The target is a UBC core domain-containing protein from Bacteroidales, possibly a single domain of it: MTYDRYQIELGVLQNSTIKSKQYKFMDMDTPYPYLAVAIQTNSLRCYVVKIDLSDNYPYNIPKVFITSPKPLLTRSGGSMLQASHSMHTLTGENGCVRVCHYGYEDWAPNRITLYQIIIKVRIWLEMYECHLKTGKTLDEFLKGANY

The starting design is a minibinder of 94 residues: GKEELEKALQALQEYLMENLDVLQLKEAVNVAGRKEAELRKKGGDEEVKQEAIKAFEDLLKKLFPGEEEKVKKHVELFEKFMEALQKLIKEEQQ

Backbone model:
């Protein structure tokens, strides 16, 4: 990620409703930069998310992981580290569940910011909590939400 | 039951969000989650609960050195959460 792009992303976040202490750009002086973000759902549960910037963001779709809770589990206590269309997950890494957010058909490097990824992840987390309540898959809820 | 547990968790997580930054939250939410899982695995064992409270207190002392009142408040909320969880686990064993 270029310095100019970083300044744009920081400006968007600073003008958002997300408090400055609830996100941090990490390891920007290394080959493995990422954004750490705290997301609170409507139930007031807190999740911490990592958006990996190391794979040529914004030109490639960044990997996104739930780093807290670790691991994130299904209602039945099962693993979510495998890729699953129905749970909108990709293959996890380091015990962290990987969120499916934007696909190739929707990704637009010049129009999509980290803030918009955070909003997509929040929607995913709200549907994850619906899964916890009902046992239904995330796909059943996200289809209705135009995710 | 589940409602009491949800209220206790909500109170804890609201206080954590107010007082911790994103990196501290990552650590605290993970410790709390692991201790919840351990207590469930051990059937609400009292010694496991007390060790969880101690571990959480030790973390908070690291995060807030010299801020005894703030540490006490976080620990009180975590203790209430662990007590509510223990109660629910034992009710579900019947």
């Amino acid at each position: 990620m270029t310095y100019d792009r970083y300044q744009i992303e920081l400006g968007v976040l600073q003008n958002s409703t997300i408090k400055s202490k609830q996100y941090k750009f990490m390891d920007m002086d290394t080959p493995y930069p990422y954004l750490a973000v705290a997301i609170q759902t409507n139930s007031l549960r807190c999740y911490v998310v990592k958006i990996d910037l190391s794979d040529n963001y914004p030109y490639n779709i960044p990997k996104v992981f739930i780093t807290s809770p670790k691991p994130l589990l299904t209602r039945s206590g099962g693993s979510m580290l495998q890729a699953s269309h129905s749970m909108h997950t990709l293959t996890g890494e380091n015990g962290c569940v990987r969120v499916c957010h934007y696909g190739y058909e929707d990704w637009a490097p010049n129009r999509i910011t980290l803030y918009q990824i955070i909003i997509k992840v929040r929607i995913w987390l709200e549907m994850y909590e619906c899964h916890l309540k009902t046992g239904k898959t995330l796909d059943e809820f996200l289809k209705g939400a135009n995710y | 039951g589940k409602e009491e547990l949800e209220k206790a968790l909500q109170a804890l997580q609201e206080y954590l969000m107010e007082n911790l930054d994103v990196l501290q939250l990552k650590e605290a939410v993970n410790v709390a989650g692991r201790k919840e899982a351990e207590l469930r695995k051990k059937g609400g064992d009292e010694e496991v609960k007390q060790e969880a409270i101690k571990a959480f207190e030790d973390l908070l002392k690291k995060l807030f050195p010299g801020e005894e009142e703030k540490v006490k408040k976080h620990v009180e909320l975590f203790e209430k959460f662990m007590e509510a969880l223990q109660k629910l686990i034992k009710e579900e064993q019947q």

The site is a patch of strands, including target residues Y23, K24, M26, A36 to Q40, L44 to C46 and V48, bordered by helical K21 and Q22 and by the stretch from T67 to K70. Binder helix 1 runs past target L44, R45 and C46 toward Q22. After a short loop, helix 2 crosses the strands to reach target S68 and P69. All structures and binding outcomes here are computed, not measured. Each variant is made from, and compared with, the current lead, initially the starting design.

We begin with L25Q, and its predicted effect is quickly summed up: much worse. Binder L25, on helix 2, rests against target C46. With glutamine there, the complex cannot be modelled reliably, so we have no new contacts to read. A reasonable inference is that a polar amide is a poor substitute for leucine on this nonpolar surface. The leucine stays.

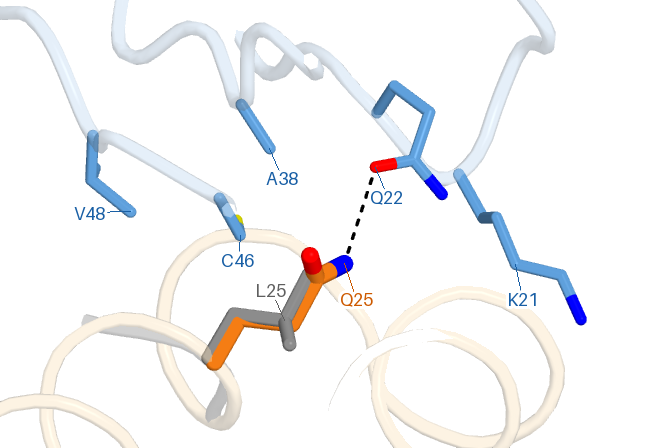
L25Q near target Q22, A38, C46 and V48, with the old side chain in gray, the new one in orange and target residues in blue. Throughout, dashed lines are the polar contacts of just the one model drawn; a bond that most other predictions lack is treated as absent in the text.

Under K26L, the interface is predicted to become much weaker. Binder K26, also on helix 2, lies against target V48 and T67, while its backbone hydrogen bonds to S68. The variant has no dependable placement on the target. Leucine keeps the same backbone groups, so the trouble may lie in exchanging a long, flexible, charged side chain for a shorter, branched one. We keep the lysine.

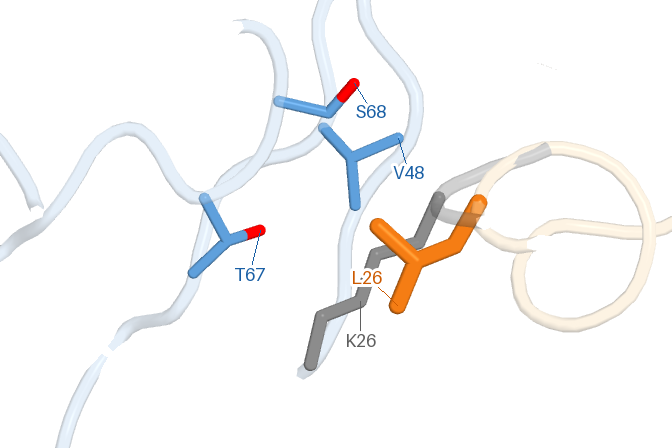
K26L beside target V48, T67 and S68.

Judged against the current lead, L25H confers greatly diminished predicted binding. Leucine's contact with target C46 again gives way to a complex too uncertain to interpret. Histidine and glutamine differ in shape but are both more polar than leucine, which supports the idea that this position prefers hydrocarbon. The lead is unchanged.

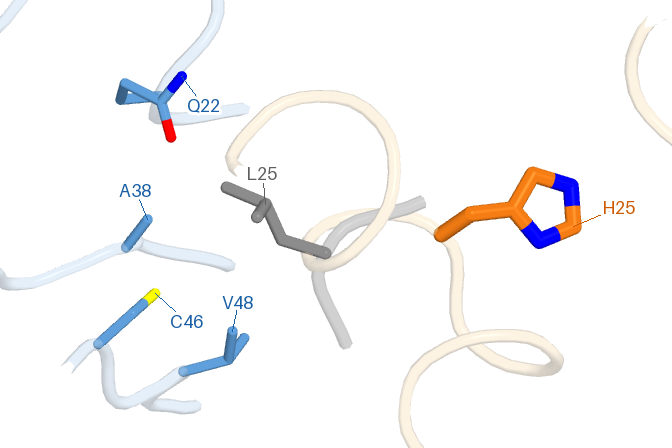
L25H, laid onto the earlier design's pose, with target Q22, A38, C46 and V48.

Next under evaluation is L23F, and the resulting binder is expected to be about as tight as the current lead. Binder L23, early in helix 2, touches target K24 and M26, and phenylalanine reaches A36 as well. Elsewhere, binder K26 gains packing against target S68, but binder E6 loses its salt bridge to R45, and binder V22 and L25 lose contact with Y23 and C46 respectively. The gains and losses may cancel, and the mutation is not kept.

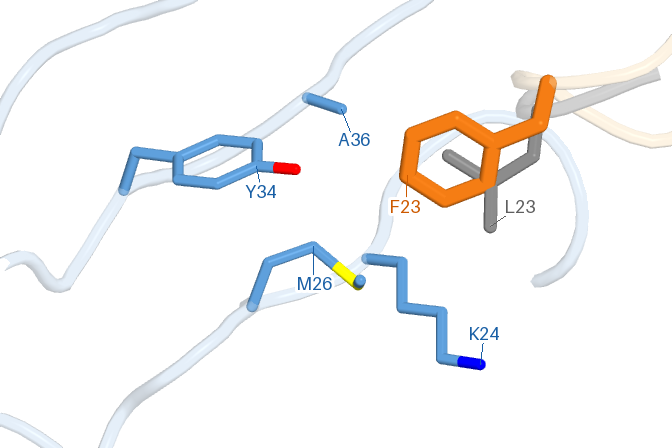
L23F with target K24, M26, Y34 and A36.

The E14F+L20Y variant's predicted affinity is roughly maintained. On helix 1, binder E14 lies against target L44, whereas F14 only grazes Q40. In the loop, binder L20 makes a backbone hydrogen bond to target Q22, whereas Y20 merely brushes K21. Contact with target C46 shifts from binder L25 and V29 to Q13. Neither ring finds much surface to cover, which may be why neither is enough to displace the lead.

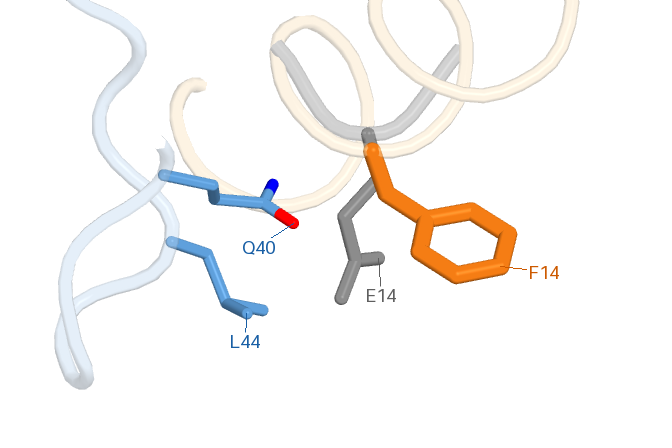
E14F beside target Q40 and L44.

If I had to sum up the prediction for V29A, it would be "much worse". Binder V29, on helix 2, spans target C46, S68 and P69, while alanine hardly reaches S68. Binder K26 also loses its backbone hydrogen bond to S68, although binder L25 picks up target V48. Valine's methyl groups probably fill space that helps seat the helix, and we retain them.

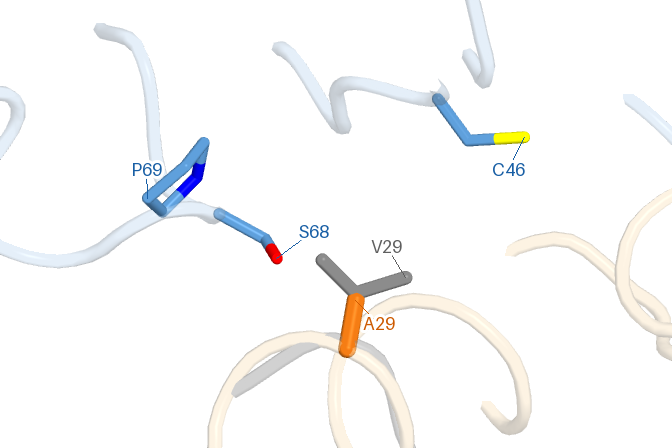
V29A with target C46, S68 and P69.

Under L9R, the modelled interface becomes much stronger. Binder L9, on helix 1, sits against target R45. Arginine does too, now placing like charges close together, and binder V29 loses its contact with target C46. These contacts do not explain the gain. Arginine side chains can stack despite their charge, but that is only a possibility here. The L9R variant becomes the current lead.

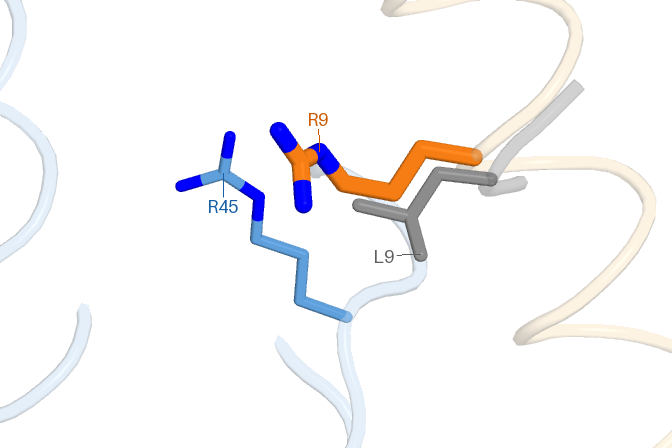
L9R beside target R45.

Compared with this lead, M17N+V29I confers diminished predicted binding. Binder M17, late in helix 1, stretches across target Q22, A38, Q40 and C46, and the shorter, polar asparagine keeps only C46. Binder I29 preserves valine's contacts with target S68 and P69 and adds C46, while neighbouring N30 loses its backbone hydrogen bond to S68. Lost coverage at position 17 is a plausible cause, but the mutations are not tested separately. Neither is carried forward.

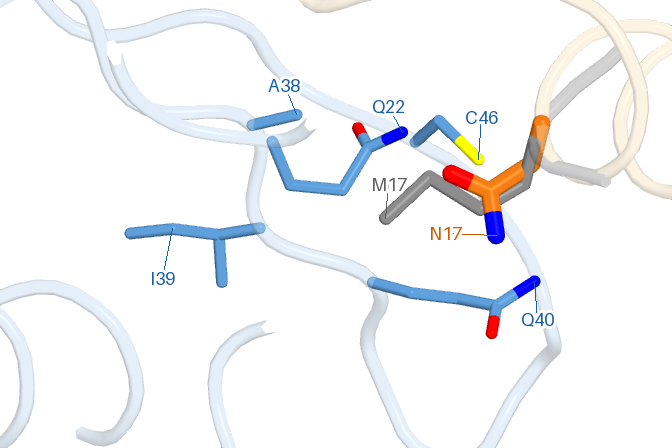
M17N with target Q22, A38, I39, Q40 and C46.

Now consider E14V, which gives a binder predicted to be about as tight as the current lead. In that lead, binder E14 only skims target Q40 and L44. Valine settles against L44, and the backbones of binder M17 and L20 gain hydrogen bonds to target Q22. Notice that extra contacts in a model need not mean a better design. The lead stays as it is.

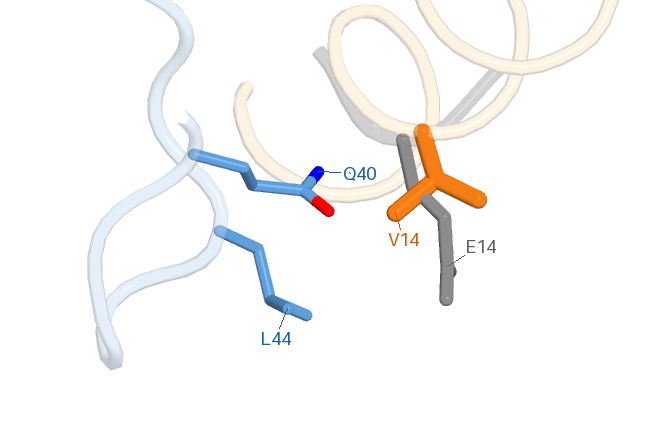
E14V beside target Q40 and L44.

The R9L+N30A variant's computed affinity decreases. Binder position 9 returns to leucine, still against target R45. On helix 2, binder N30 hydrogen bonds to target S68 and the backbones of T67 and K70, whereas alanine keeps only the bond from its own backbone to S68. Target R45 also trades its salt bridge from binder E6 to E36, and binder Q10 loses a hydrogen bond to the backbone of target S43. Undoing L9R could account for the decline alone, so we cannot assign a cost to N30A. Both R9 and N30 remain.

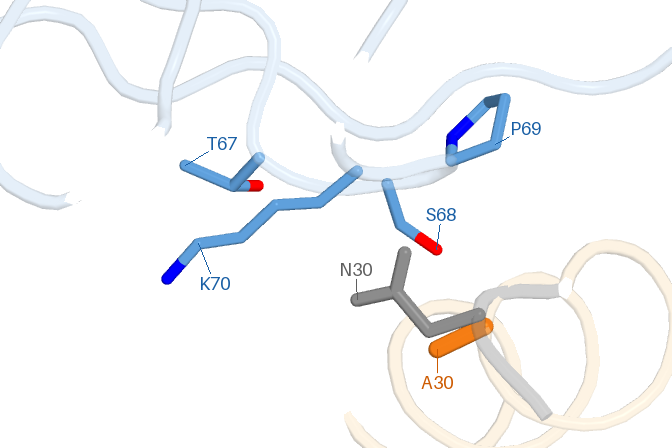
N30A with target T67, S68, P69 and K70.

For L25A, the prediction in brief is "far worse". In the current lead, binder L25 makes only glancing contact with target A38, V48 and S68. Alanine is similarly marginal against C46, V48 and S68, and binder V29 regains target C46, so the contacts do not account for so large a drop. Since alanine is nonpolar, polarity cannot be the whole story at position 25. Leucine's size and shape probably matter too, perhaps for the binder's own packing, and it stays.

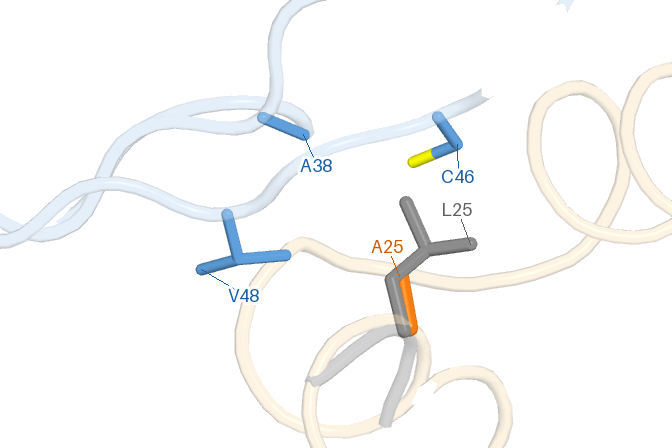
L25A with target A38, C46 and V48.

Under E14K+L20M, the interface is expected to become stronger. Binder K14 lies against target L44, which glutamate only skims, while M20 brushes target K21 just as leucine does. Binder N30 loses its backbone hydrogen bond to target S68. Recall that valine at position 14 also reaches L44 without benefit, so that contact is not a sufficient explanation. The charge reversal, the loop methionine or both may contribute, and the pair goes forward together in the new lead.

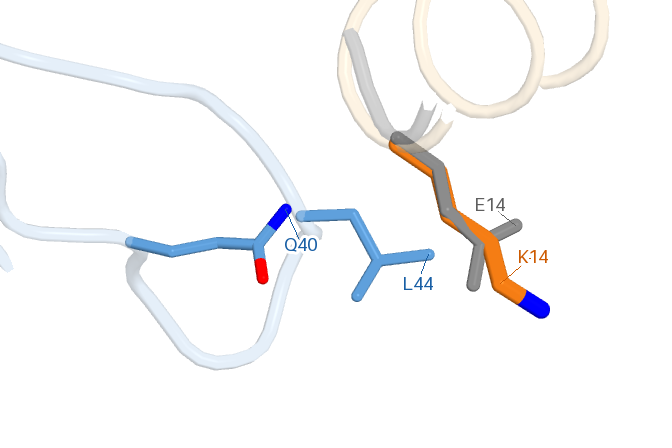
E14K beside target Q40 and L44.

Set against the current lead, M17I+V22Q confers sharply diminished predicted binding. Binder M17 covers target Q22, A38, Q40 and C46. Binder V22, at the start of helix 2, nestles among target Q22, Y23, A36, V37 and A38, with a main-chain hydrogen bond to K21. The variant yields no trustworthy bound arrangement. A longer, polar glutamine may not fit valine's niche, and β-branched isoleucine may lack methionine's reach, but we cannot separate the effects. Both are dropped.

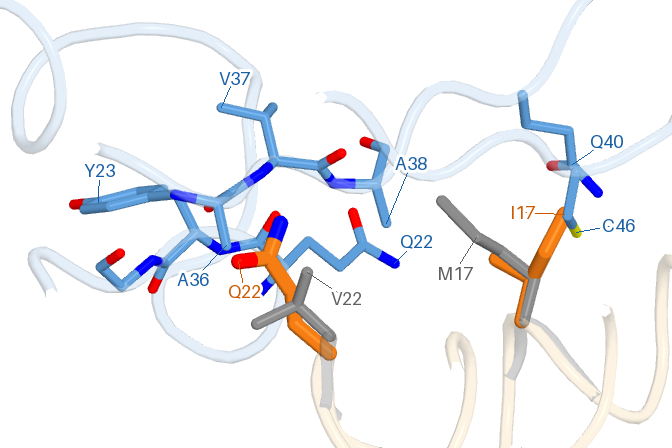
M17I+V22Q, laid onto the earlier design's pose, with target residues including Q22, Y23, A36, A38, Q40 and C46.

The mutation to evaluate now is M17W, and the result is a tighter predicted binder than the current lead. Tryptophan keeps methionine's contacts with target Q22, A38, Q40 and C46 and extends to I39. Binder L25 also regains target C46. The broad indole ring probably covers this strand surface more fully than a slender methionine can. Here the gain belongs to a single mutation, and W17 joins the lead.

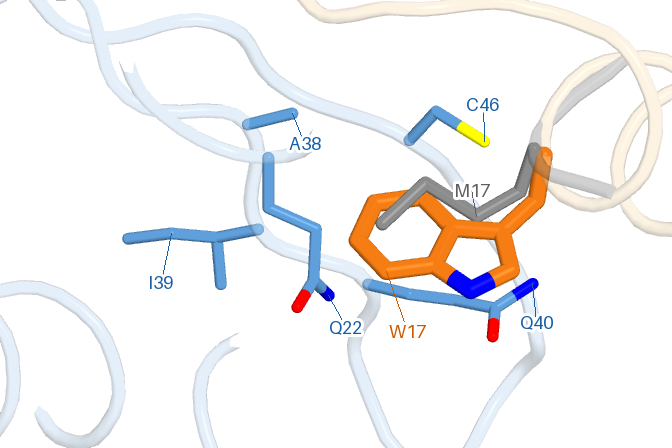
M17W with target Q22, A38, I39, Q40 and C46.

The W17T+L23M variant's predicted affinity decreases. Of the target surface under tryptophan, threonine packs against Q40 alone, although the backbones of binder T17 and M20 gain hydrogen bonds to target Q22. Binder M23 touches target M26 just as leucine does. The contacts point to loss of the ring as the likelier cause, though L23M may play a part. Neither mutation is kept.

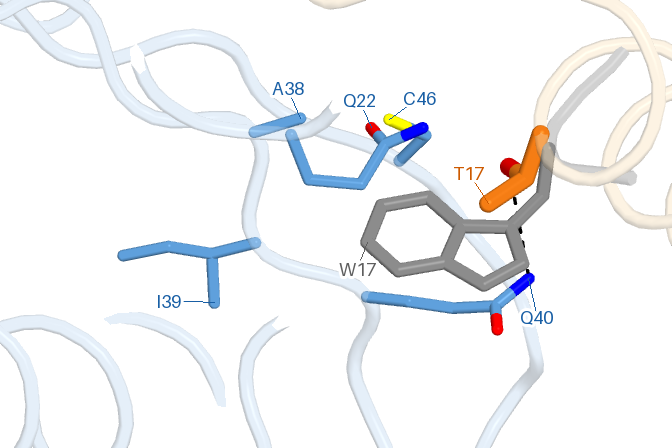
W17T with target Q22, A38, I39, Q40 and C46.

The best design overall is therefore the start with L9R+E14K+M17W+L20M. It is predicted to bind far better than the starting design, and its interface is modelled with confidence. Its sequence is: GKEELEKARQALQKYLWENMDVLQLKEAVNVAGRKEAELRKKGGDEEVKQEAIKAFEDLLKKLFPGEEEKVKKHVELFEKFMEALQKLIKEEQQ

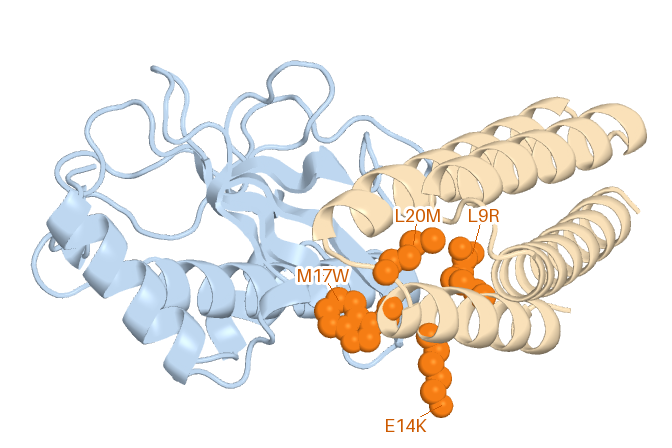
The whole final complex, with the target in pale blue, the binder in pale orange and the side chains that differ from the start as orange spheres.

What does this target want from a binder? On helix 1, the predictions favor arginine over leucine at position 9, beside target R45 despite the like charge, and a large aromatic side chain, tryptophan, at 17, spread over target Q22, A38 to Q40 and C46. They also favor binder K14 together with M20 in the loop. On helix 2, they favor leucine at 25 near target C46, lysine at 26 against V48, and a side chain with valine's bulk at 29 against S68 and P69. Binder V22 in its niche and the hydrogen-bonding N30 are sensible to retain, although neither is changed alone, while position 23 accepts leucine or phenylalanine.

The predictions argue against polar or very small residues at binder position 25, leucine at 26 and alanine at 29. With less certainty, because the evidence comes from paired mutations, they also argue against short polar side chains at 17 and glutamine at 22.